Mutating a nanobody against FRMPD2

The target was human FERM and PDZ domain-containing protein 2 (FRMPD2): RDLCVVLLNGQHLEVKCDVESTVGAVFNAVTSFANLEELTYFGLAYMKSKEFFFLDSETRLCKIAPEGWREQPQKTSMNTFTLFLRIKFFVSHYGLLQHSLTRHQFYLQLRKDILEERLYCNEEILLQLGVLALQAEFGNYPKEQVESKPYFHVEDYIPASLIERMTALRVQVEVSEMHRLSSALWGEDAELKFLRVTQQLPEYGVLVHQVFSEKRRPEEEMALGICAKGVIVYEVKNNSRIAMLRFQWRETGKISTYQKKFTITSSVTGKKHTFVTDSAKTSKYLLDLCSAQHGFNAQMG

The starting nanobody, numbered sequentially along its chain, was: EVQLVESGGGLVQPGGSLTLSCAASGFTFSDYALAWYRQAPGKKRELVAGITSGGSTVYMDSVKGRFTISRDNAKNSVYLQMNSLRAEDTAVYYCAKEFGYDYLTEGYYFDYWGQGTLVTVSS

Structure prediction before any mutation:
Amino acid sequence: RDLCVVLLNGQHLEVKCDVESTVGAVFNAVTSFANLEELTYFGLAYMKSKEFFFLDSETRLCKIAPEGWREQPQKTSMNTFTLFLRIKFFVSHYGLLQHSLTRHQFYLQLRKDILEERLYCNEEILLQLGVLALQAEFGNYPKEQVESKPYFHVEDYIPASLIERMTALRVQVEVSEMHRLSSALWGEDAELKFLRVTQQLPEYGVLVHQVFSEKRRPEEEMALGICAKGVIVYEVKNNSRIAMLRFQWRETGKISTYQKKFTITSSVTGKKHTFVTDSAKTSKYLLDLCSAQHGFNAQMG
Amino acid sequence: EVQLVESGGGLVQPGGSLTLSCAASGFTFSDYALAWYRQAPGKKRELVAGITSGGSTVYMDSVKGRFTISRDNAKNSVYLQMNSLRAEDTAVYYCAKEFGYDYLTEGYYFDYWGQGTLVTVSS
């Protein structure tokens, strides 16, 4: 049996496995191929509705595979089994990462999350991060370059929404000028500065999942941000999320699930905050993700 | 919706054995921890044994070595094998399903108890 694992560098890895293979077996094969040694931060995830859902290592592949995957290898596009190597646990400071290859993986994921607008920040920081990614790939501004002539594709460094607001020409000019004025920086040193900037963002290390309000309009879109520090409740409007409530773990008190419902009971106020998910499995997943992030936080403290 | 139906209780002599069963429906059984509780007349309900989705087990001290909890995910069932029964084991036994997690006590808590099954141990 074959499945595809997408690595953070964009490489697609074809992994051969038995029908009885576990997620853990695939994870070990993929991380060995990638020469990763600091494995505790990473997991395998599947994508659903633009969100990543992490899998437990003991989960059998047959339980999560698309229909028809168990059958003979005569494979078509409709039964392709794809998983993603992603970072599940984000350290508070990149200096806690012992290996340069691990820091490079954090850089790759954070860069991708910025470009795909899973991690938000203001326009000034987006431009700064774009220049740092340019410096990581190209180093100094090219001296033989004719001013204002493009030497990079803006969409590789700046999110589409910012390009739409500023125009591609203005983005190209501003990023080029910032690059030209930047001090010499390239490779890993530029990546480390990228990490330093992103780890200070309010949503750094926050795993965001769509939920819905139970109250006024069940279709009203909200989101839960789950991270090492606790849970953030967002209201979502016009593809923008606004933090409404924050719970550190000791303030959370209790989390419970029932069918599609996910409920936080505050230990401070006793109030219940209930959200609706798309399935009982999603509600249980969110509870388990909270427990995993809580456990990671205790290990860092 | 969520249903837990206990069976297998009865009258037994001290030192005897019983197997309790709990049939579950209305949820994805393999995703949740299950537990057995018991309540003797005039006493508070107490946790007897628990089993996580991954198969890890816990037991109250007084039943360790005598009781074994197990689960069969294919049959959506959880079992309590009770050996070397004593008079103090007399109680109504309840099956319970994981409801949530308590971050103050750092443990799962359970709900959705059925009607229970009576175990009577008498000479």

All structures and binding changes described here were predicted by computation, not observed in an experiment.

The first step changed the binder's CDR3 loop: Tyr103 to Ser, Glu106 to Gly and Gly107 to Tyr. Predicted association was on par with the start, which remained the working design. Tyr103 had lain against the target's Trp249, Thr252, Gly253, Ile255 and His294. The binder now sat differently, with Ser103 hydrogen bonding to the backbone of target Thr257 and touching Tyr258, while its positions 106 and 107 made no lasting contact.

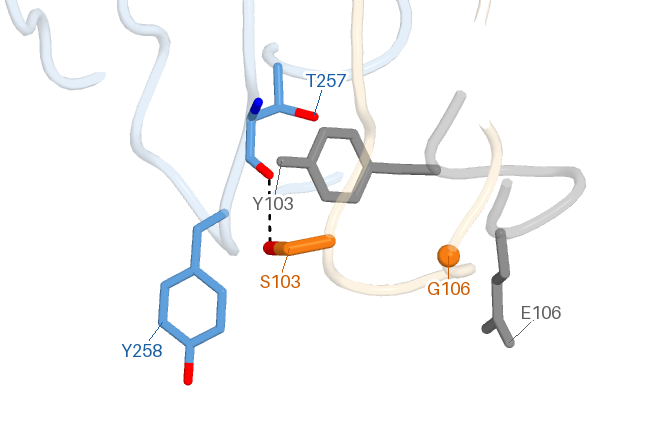
Tyr103 to Ser and Glu106 to Gly near target Thr257 and Tyr258, with the old binder laid onto the new pose, old side chains gray, new ones orange and target residues blue. Dashes in these pictures mark polar contacts in a single prediction; the text counts only contacts that most of the models share.

Step two tried Glu98 to Trp, Tyr109 to His and Tyr112 to Phe. The predicted change in binding was a large decrease. Glu98 had formed a salt bridge with target Lys284, and the tyrosines had rested against target Lys254 and Tyr258. The mutant could not be placed reliably. Losing the charge pair may have mattered, but no mutation was tested alone.

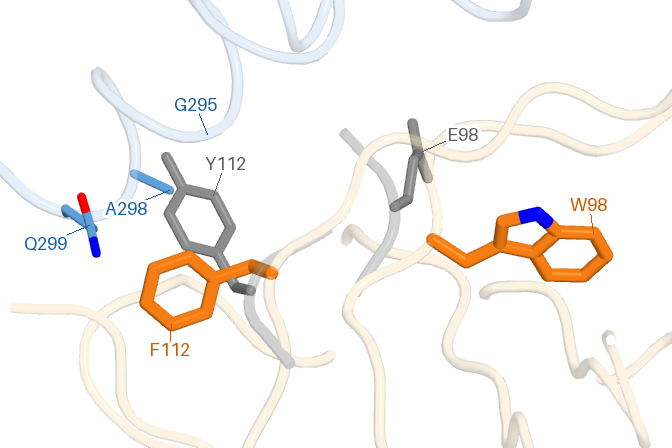
Tyr112 to Phe and Glu98 to Trp near target Gly295, Ala298 and Gln299, with the old binder overlaid on the new pose.

Step three combined Tyr103 to Thr, Glu106 to Gly and Gly107 to Thr. The modelled result was favorable, and this became the working design. Thr103 stayed against target Trp249 and Thr252, kept the backbone pairing with Gly253, and added hydrogen bonds to His294 and the backbones of Trp249 and Gly253. The binder's Tyr101 also gained contact with target Leu287 and a hydrogen bond to His294. Gly106 and Thr107 hardly engaged the target, so a better fit at 103 was a plausible, unproven cause.

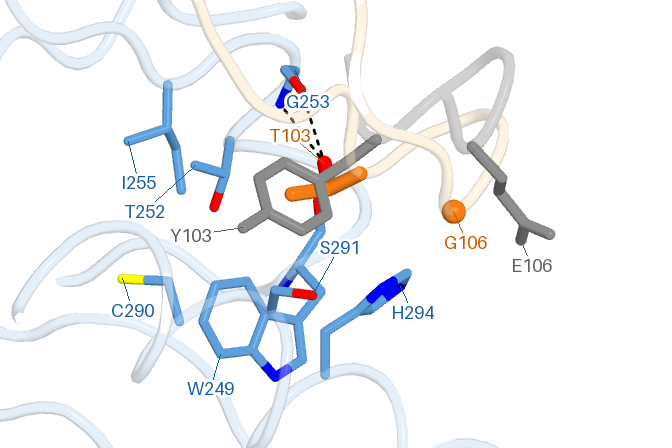
Tyr103 to Thr and Glu106 to Gly near target Trp249, Thr252, Gly253 and His294.

Under the next mutations, Tyr101 to Glu and Thr103 to Ser, predicted affinity fell sharply, and no dependable pose emerged. Tyr101 had paired with the backbone of target Ile255 and leaned on Leu287, Ser291 and His294. A charged carboxylate probably made a poor substitute for that ring, although the serine may have shared the blame.

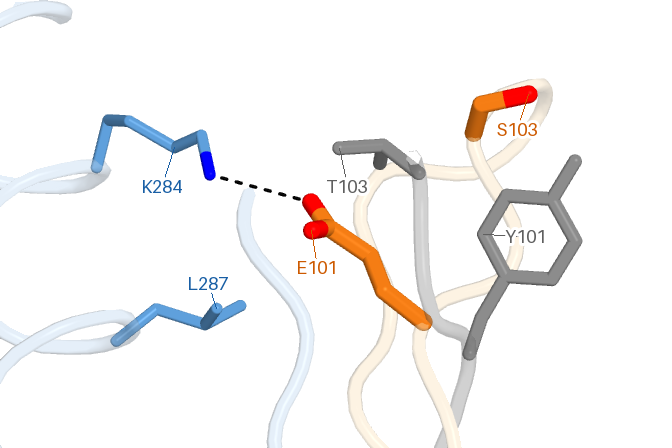
Tyr101 to Glu and Thr103 to Ser near target Lys284 and Leu287, with the old binder overlaid on the new pose.

In step five, the effect of Thr103 to Ser and Thr107 to Lys on computed binding was probably a reduction. The pose shifted, taking Ser103 to the backbone of target Thr257 and putting Lys107 near the like charge of target Lys284. As in the first step, serine had left the site by target Trp249, suggesting it was too small to hold the loop there.

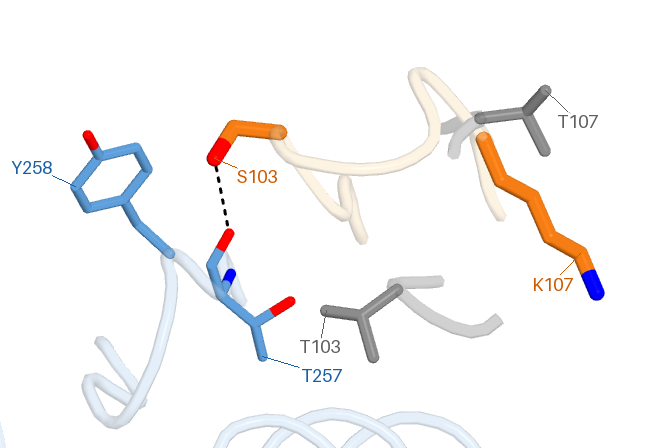
Thr103 to Ser and Thr107 to Lys near target Thr257 and Tyr258, with the old binder overlaid on the new pose.

Step six brought Ser30 to Asp, Ser56 to Lys and Phe99 to Val. Predicted association was favored over the working design, and all three were carried forward. Lys56, in CDR2, formed a salt bridge with target Glu58, where serine had made no steady contact. Val99 gave up the phenylalanine's packing against target Ser256 but kept the backbone hydrogen bond with Thr257, and Asp30 found no partner. The new charge pair may have helped, though it did not persist in later models of the working design.

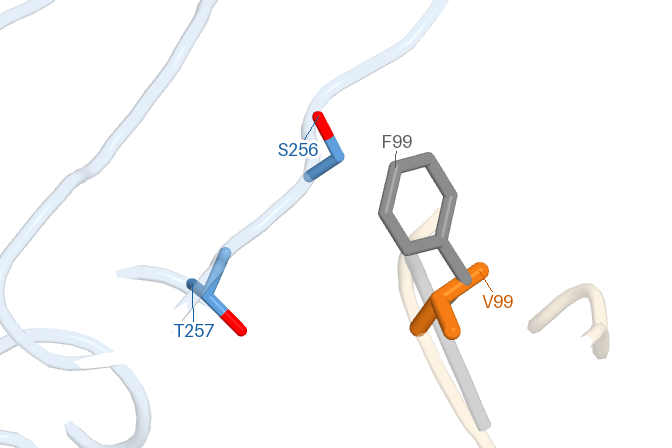
Phe99 to Val beside target Ser256 and Thr257.

Next came Val99 to Thr, Thr103 to Val and Leu104 to Glu. Predicted binding showed a slight increase, making this the working design. Thr99 preserved the backbone bond with target Thr257. Val103, shaped like threonine but without a hydroxyl, traded polar contacts for packing against target Gly253 and Ile255, while still pairing with the Gly253 backbone. Leu104 had touched target Arg250, whereas Glu104 only grazed Thr252 and Gly253. The site around 103 seemed to accept a nonpolar group readily.

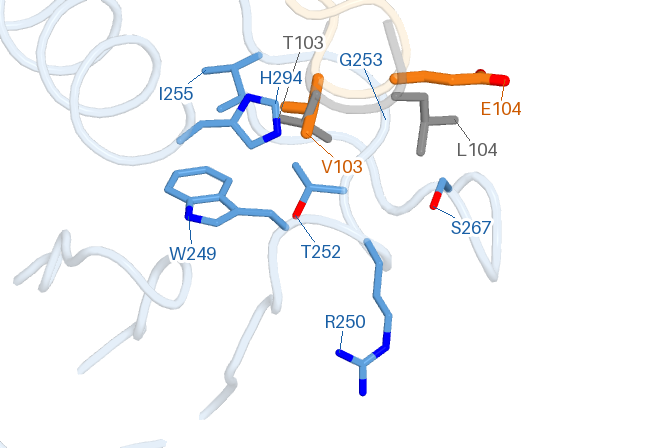
Thr103 to Val and Leu104 to Glu near target Trp249, Arg250, Thr252, Gly253 and Ile255.

Step eight made a single mutation in CDR1, Ala33 to Arg, with essentially no predicted effect. Alanine had made no lasting contact. Arginine reached a salt bridge with target Asp288 but also approached target Lys284, so attraction and repulsion may have cancelled. The binder's Tyr112 also lost touch with target Tyr258.

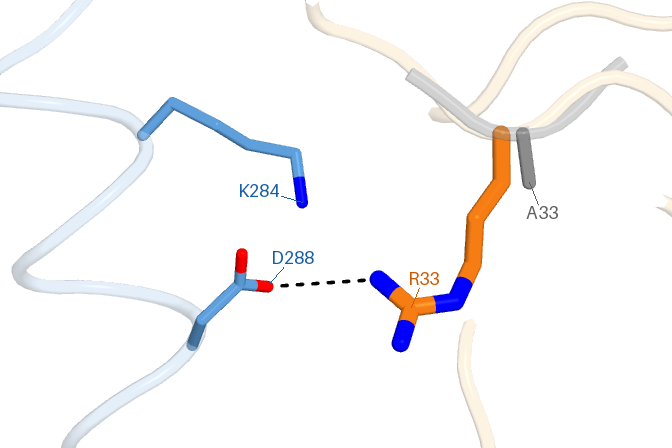
Ala33 to Arg beside target Lys284 and Asp288.

Under Asp31 to Tyr and Gly106 to Gln, computed affinity did not move appreciably. Position 31 exchanged a salt bridge with target Lys281 for packing against Ala280 and Lys281, and Gln106 settled against target His294. The binder's Lys56 regained target Glu58, while Val103 slipped off target Ile255. These trades apparently balanced, and neither mutation was kept.

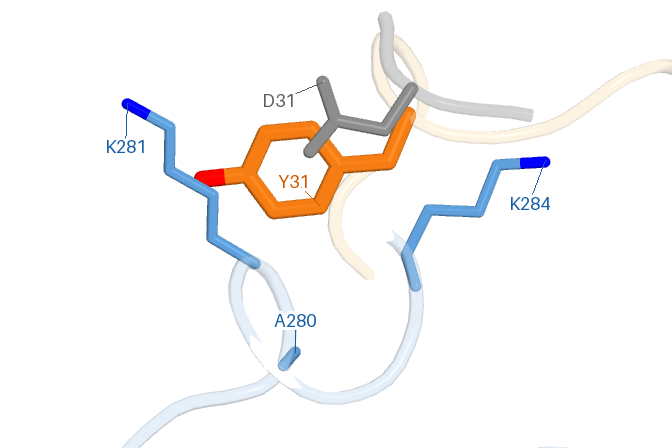
Asp31 to Tyr beside target Ala280, Lys281 and Lys284.

In step ten, the predicted effect of Ala33 to Arg with Lys56 to Ser was neutral. Arg33 again met both Asp288 and Lys284 on the target. Lys56 had no stable partner in the working design, so there was presumably little to lose. Ser56 brushed target Glu58, and the binder's Thr52 and Gly54 hydrogen bonded to that glutamate without evident benefit.

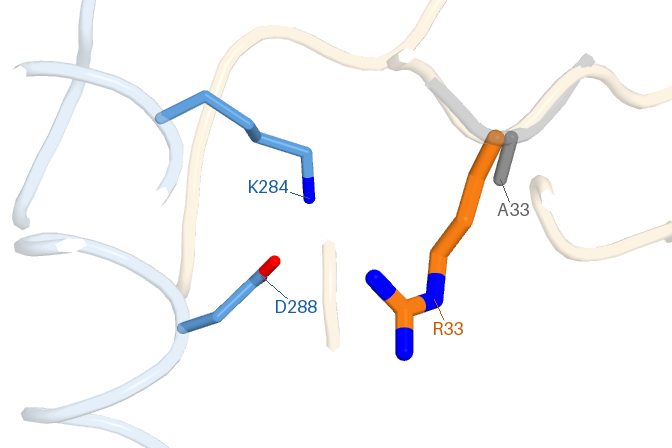
Ala33 to Arg with target Lys284 and Asp288.

For the binder carrying Gly50 to Tyr and Lys56 to Ser, modelled association was level with the working design. Neither position held the target before or after. Elsewhere, Val103 stopped packing against target Gly253, and Tyr112 against target Tyr258, at no apparent cost.

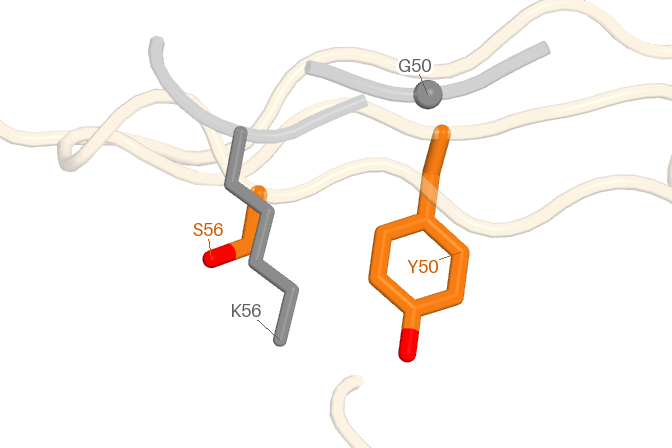
Gly50 to Tyr and Lys56 to Ser, with no target residue close enough to draw.

Step twelve combined Asp30 to Ser, Ala33 to Arg and Lys56 to Ser. The computed change in binding was a slight increase, and this became the working design. Arg33 bridged to target Asp288 near Lys284, Ser56 grazed target Glu58, and Tyr112 left target Tyr258. Only the return to Ser30 separated this from step ten, yet both serine and aspartate merely brushed target Lys63, so the contacts did not explain the gain.

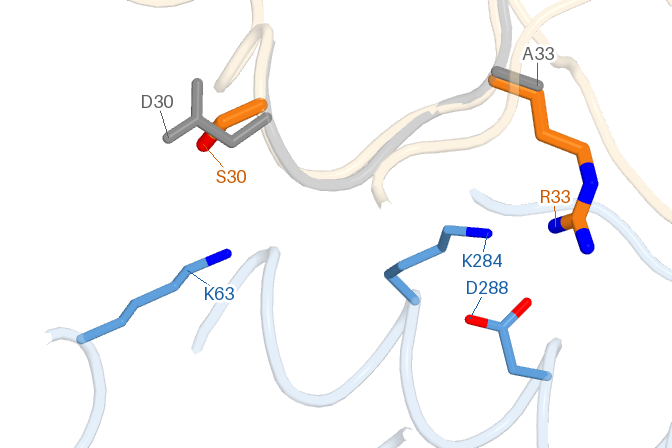
Ala33 to Arg and Asp30 to Ser near target Lys63, Lys284 and Asp288.

Step thirteen tried Gly50 to Ala, Lys97 to Thr and Val103 to Ile. The prediction was strongly unfavorable. Ile103 retained most of valine's neighbors but lost target Ile255. The binder's Glu98 lost its salt bridge to target Lys284, and Tyr101 parted from target Leu287, while new contacts with target Lys63, Lys281 and Glu58 did not compensate. Positions 50 and 97 stayed off the target, though replacing Lys97 might have disturbed the neighboring Glu98.

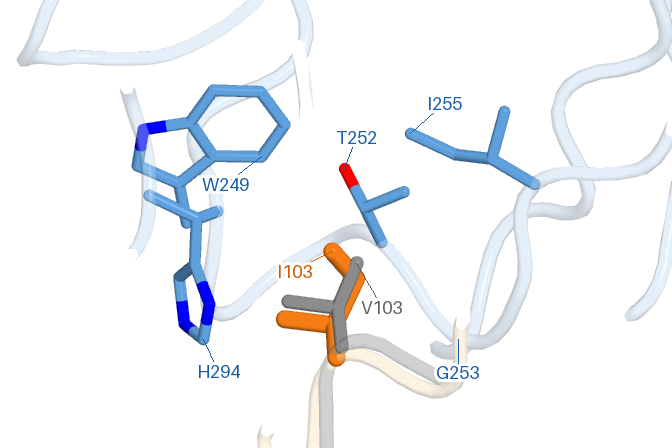
Val103 to Ile among target Trp249, Thr252, Gly253, Ile255 and His294.

Under Gly50 to Tyr alone, expected affinity stayed about where it was. Neither residue made steady contact with the target, so the added ring seemed to be tolerated without contributing.

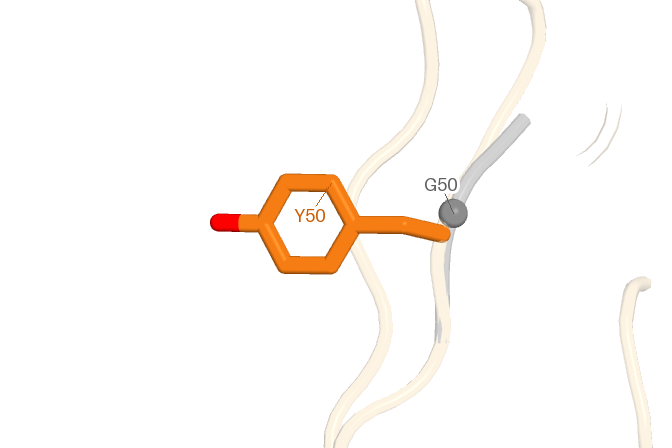
Gly50 to Tyr, with no target residue near enough to show.

The effect of Asp102 to Leu on predicted binding was also neutral. Both side chains lay against target Lys254, and the binder's Val103 lost contact with target Ile255. Aspartate had formed no salt bridge with that lysine, which may be why its charge was dispensable.

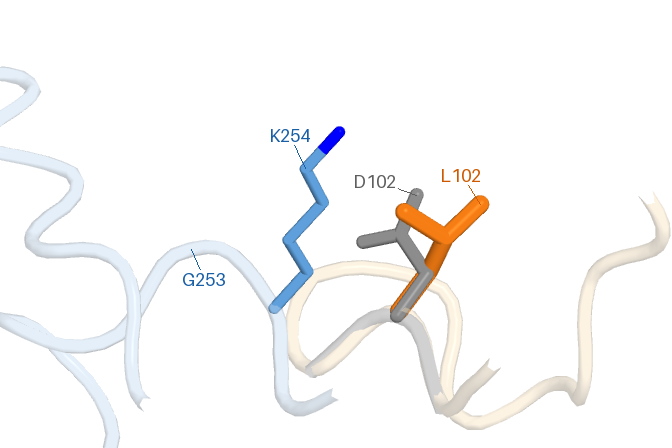
Asp102 to Leu beside target Gly253 and Lys254.

Step sixteen paired Tyr32 to Trp with Val103 to Ile. Predicted association was disfavored relative to the working design. Trp32 rested on target Lys284 as tyrosine had. Ile103 again missed target Ile255, and Tyr101 again left target Leu287, despite new binder contacts with target Thr257, Tyr258 and Gln259. Isoleucine had now appeared in two losing designs, which made it a suspect, though it was never tested alone.

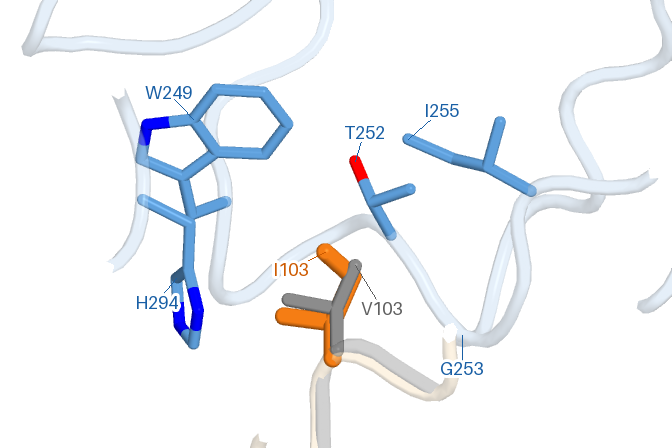
Val103 to Ile near target Trp249, Thr252, Gly253, Ile255 and His294.

Step seventeen brought Gly26 to Arg, Gly50 to Ala and Val103 to Phe. Computed binding showed essentially no change, and the working design stood. Arg26 and Ala50 made no lasting contact, while Phe103 kept all of valine's partners and added target Lys254. Bulk alone therefore seemed unlikely to explain the isoleucine results. Nor did the separation of Tyr101 from target Leu287, which happened here too.

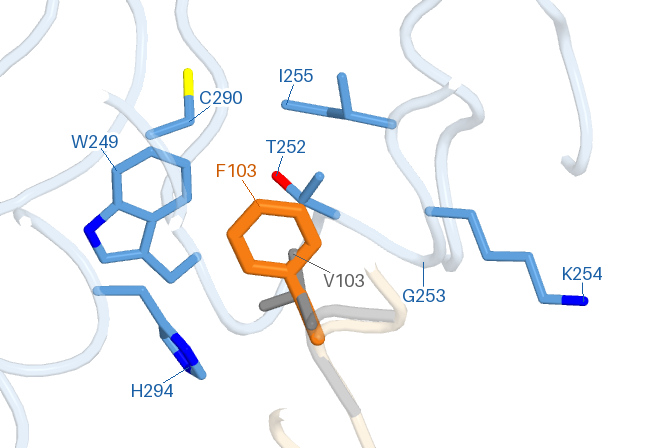
Val103 to Phe among target Trp249, Gly253, Lys254, Ile255 and His294.

The best design overall came from step twelve and was predicted to bind far better than the start. It carried Ala33 to Arg, Phe99 to Thr, Tyr103 to Val, Leu104 to Glu, Glu106 to Gly and Gly107 to Thr, and its interface was modelled with confidence.

Its sequence was: EVQLVESGGGLVQPGGSLTLSCAASGFTFSDYRLAWYRQAPGKKRELVAGITSGGSTVYMDSVKGRFTISRDNAKNSVYLQMNSLRAEDTAVYYCAKETGYDVETGTYYFDYWGQGTLVTVSS

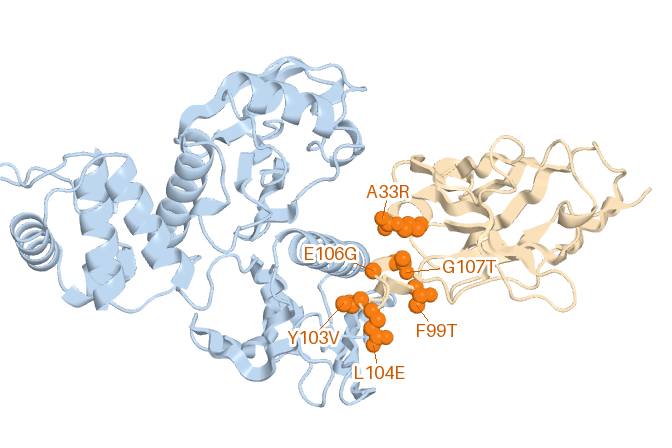
The whole final complex, with the target pale blue, the binder pale orange and side chains that differ from the start as orange spheres.

So what did this target want? The predictions favored a CDR3 that paired its backbone with a target strand, binder positions 99, 101 and 103 meeting target Thr257, Ile255 and Gly253. A small branched residue sufficed at 99. At 103, threonine or valine beside target Trp249 and His294 featured in the improved designs, and phenylalanine was tolerated. The best model set the binder's Tyr101 and Tyr108 against the target helix at Leu287 and Ser291, where tyrosine offered both a ring and a hydroxyl. It also matched charges, with binder Asp31, Glu98 and Arg33 facing target Lys281, Lys284 and Asp288, although Asp31 seemed replaceable and Arg33 alone brought no gain. Binder positions 50 and 102 appeared permissive.

The predictions argued against serine at 103, which always came with a shifted or uncertain pose. They also disfavored designs with isoleucine there, with glutamate in place of Tyr101, or without the bridge from Glu98 to target Lys284, though each of those warnings rested on mutations made in combination.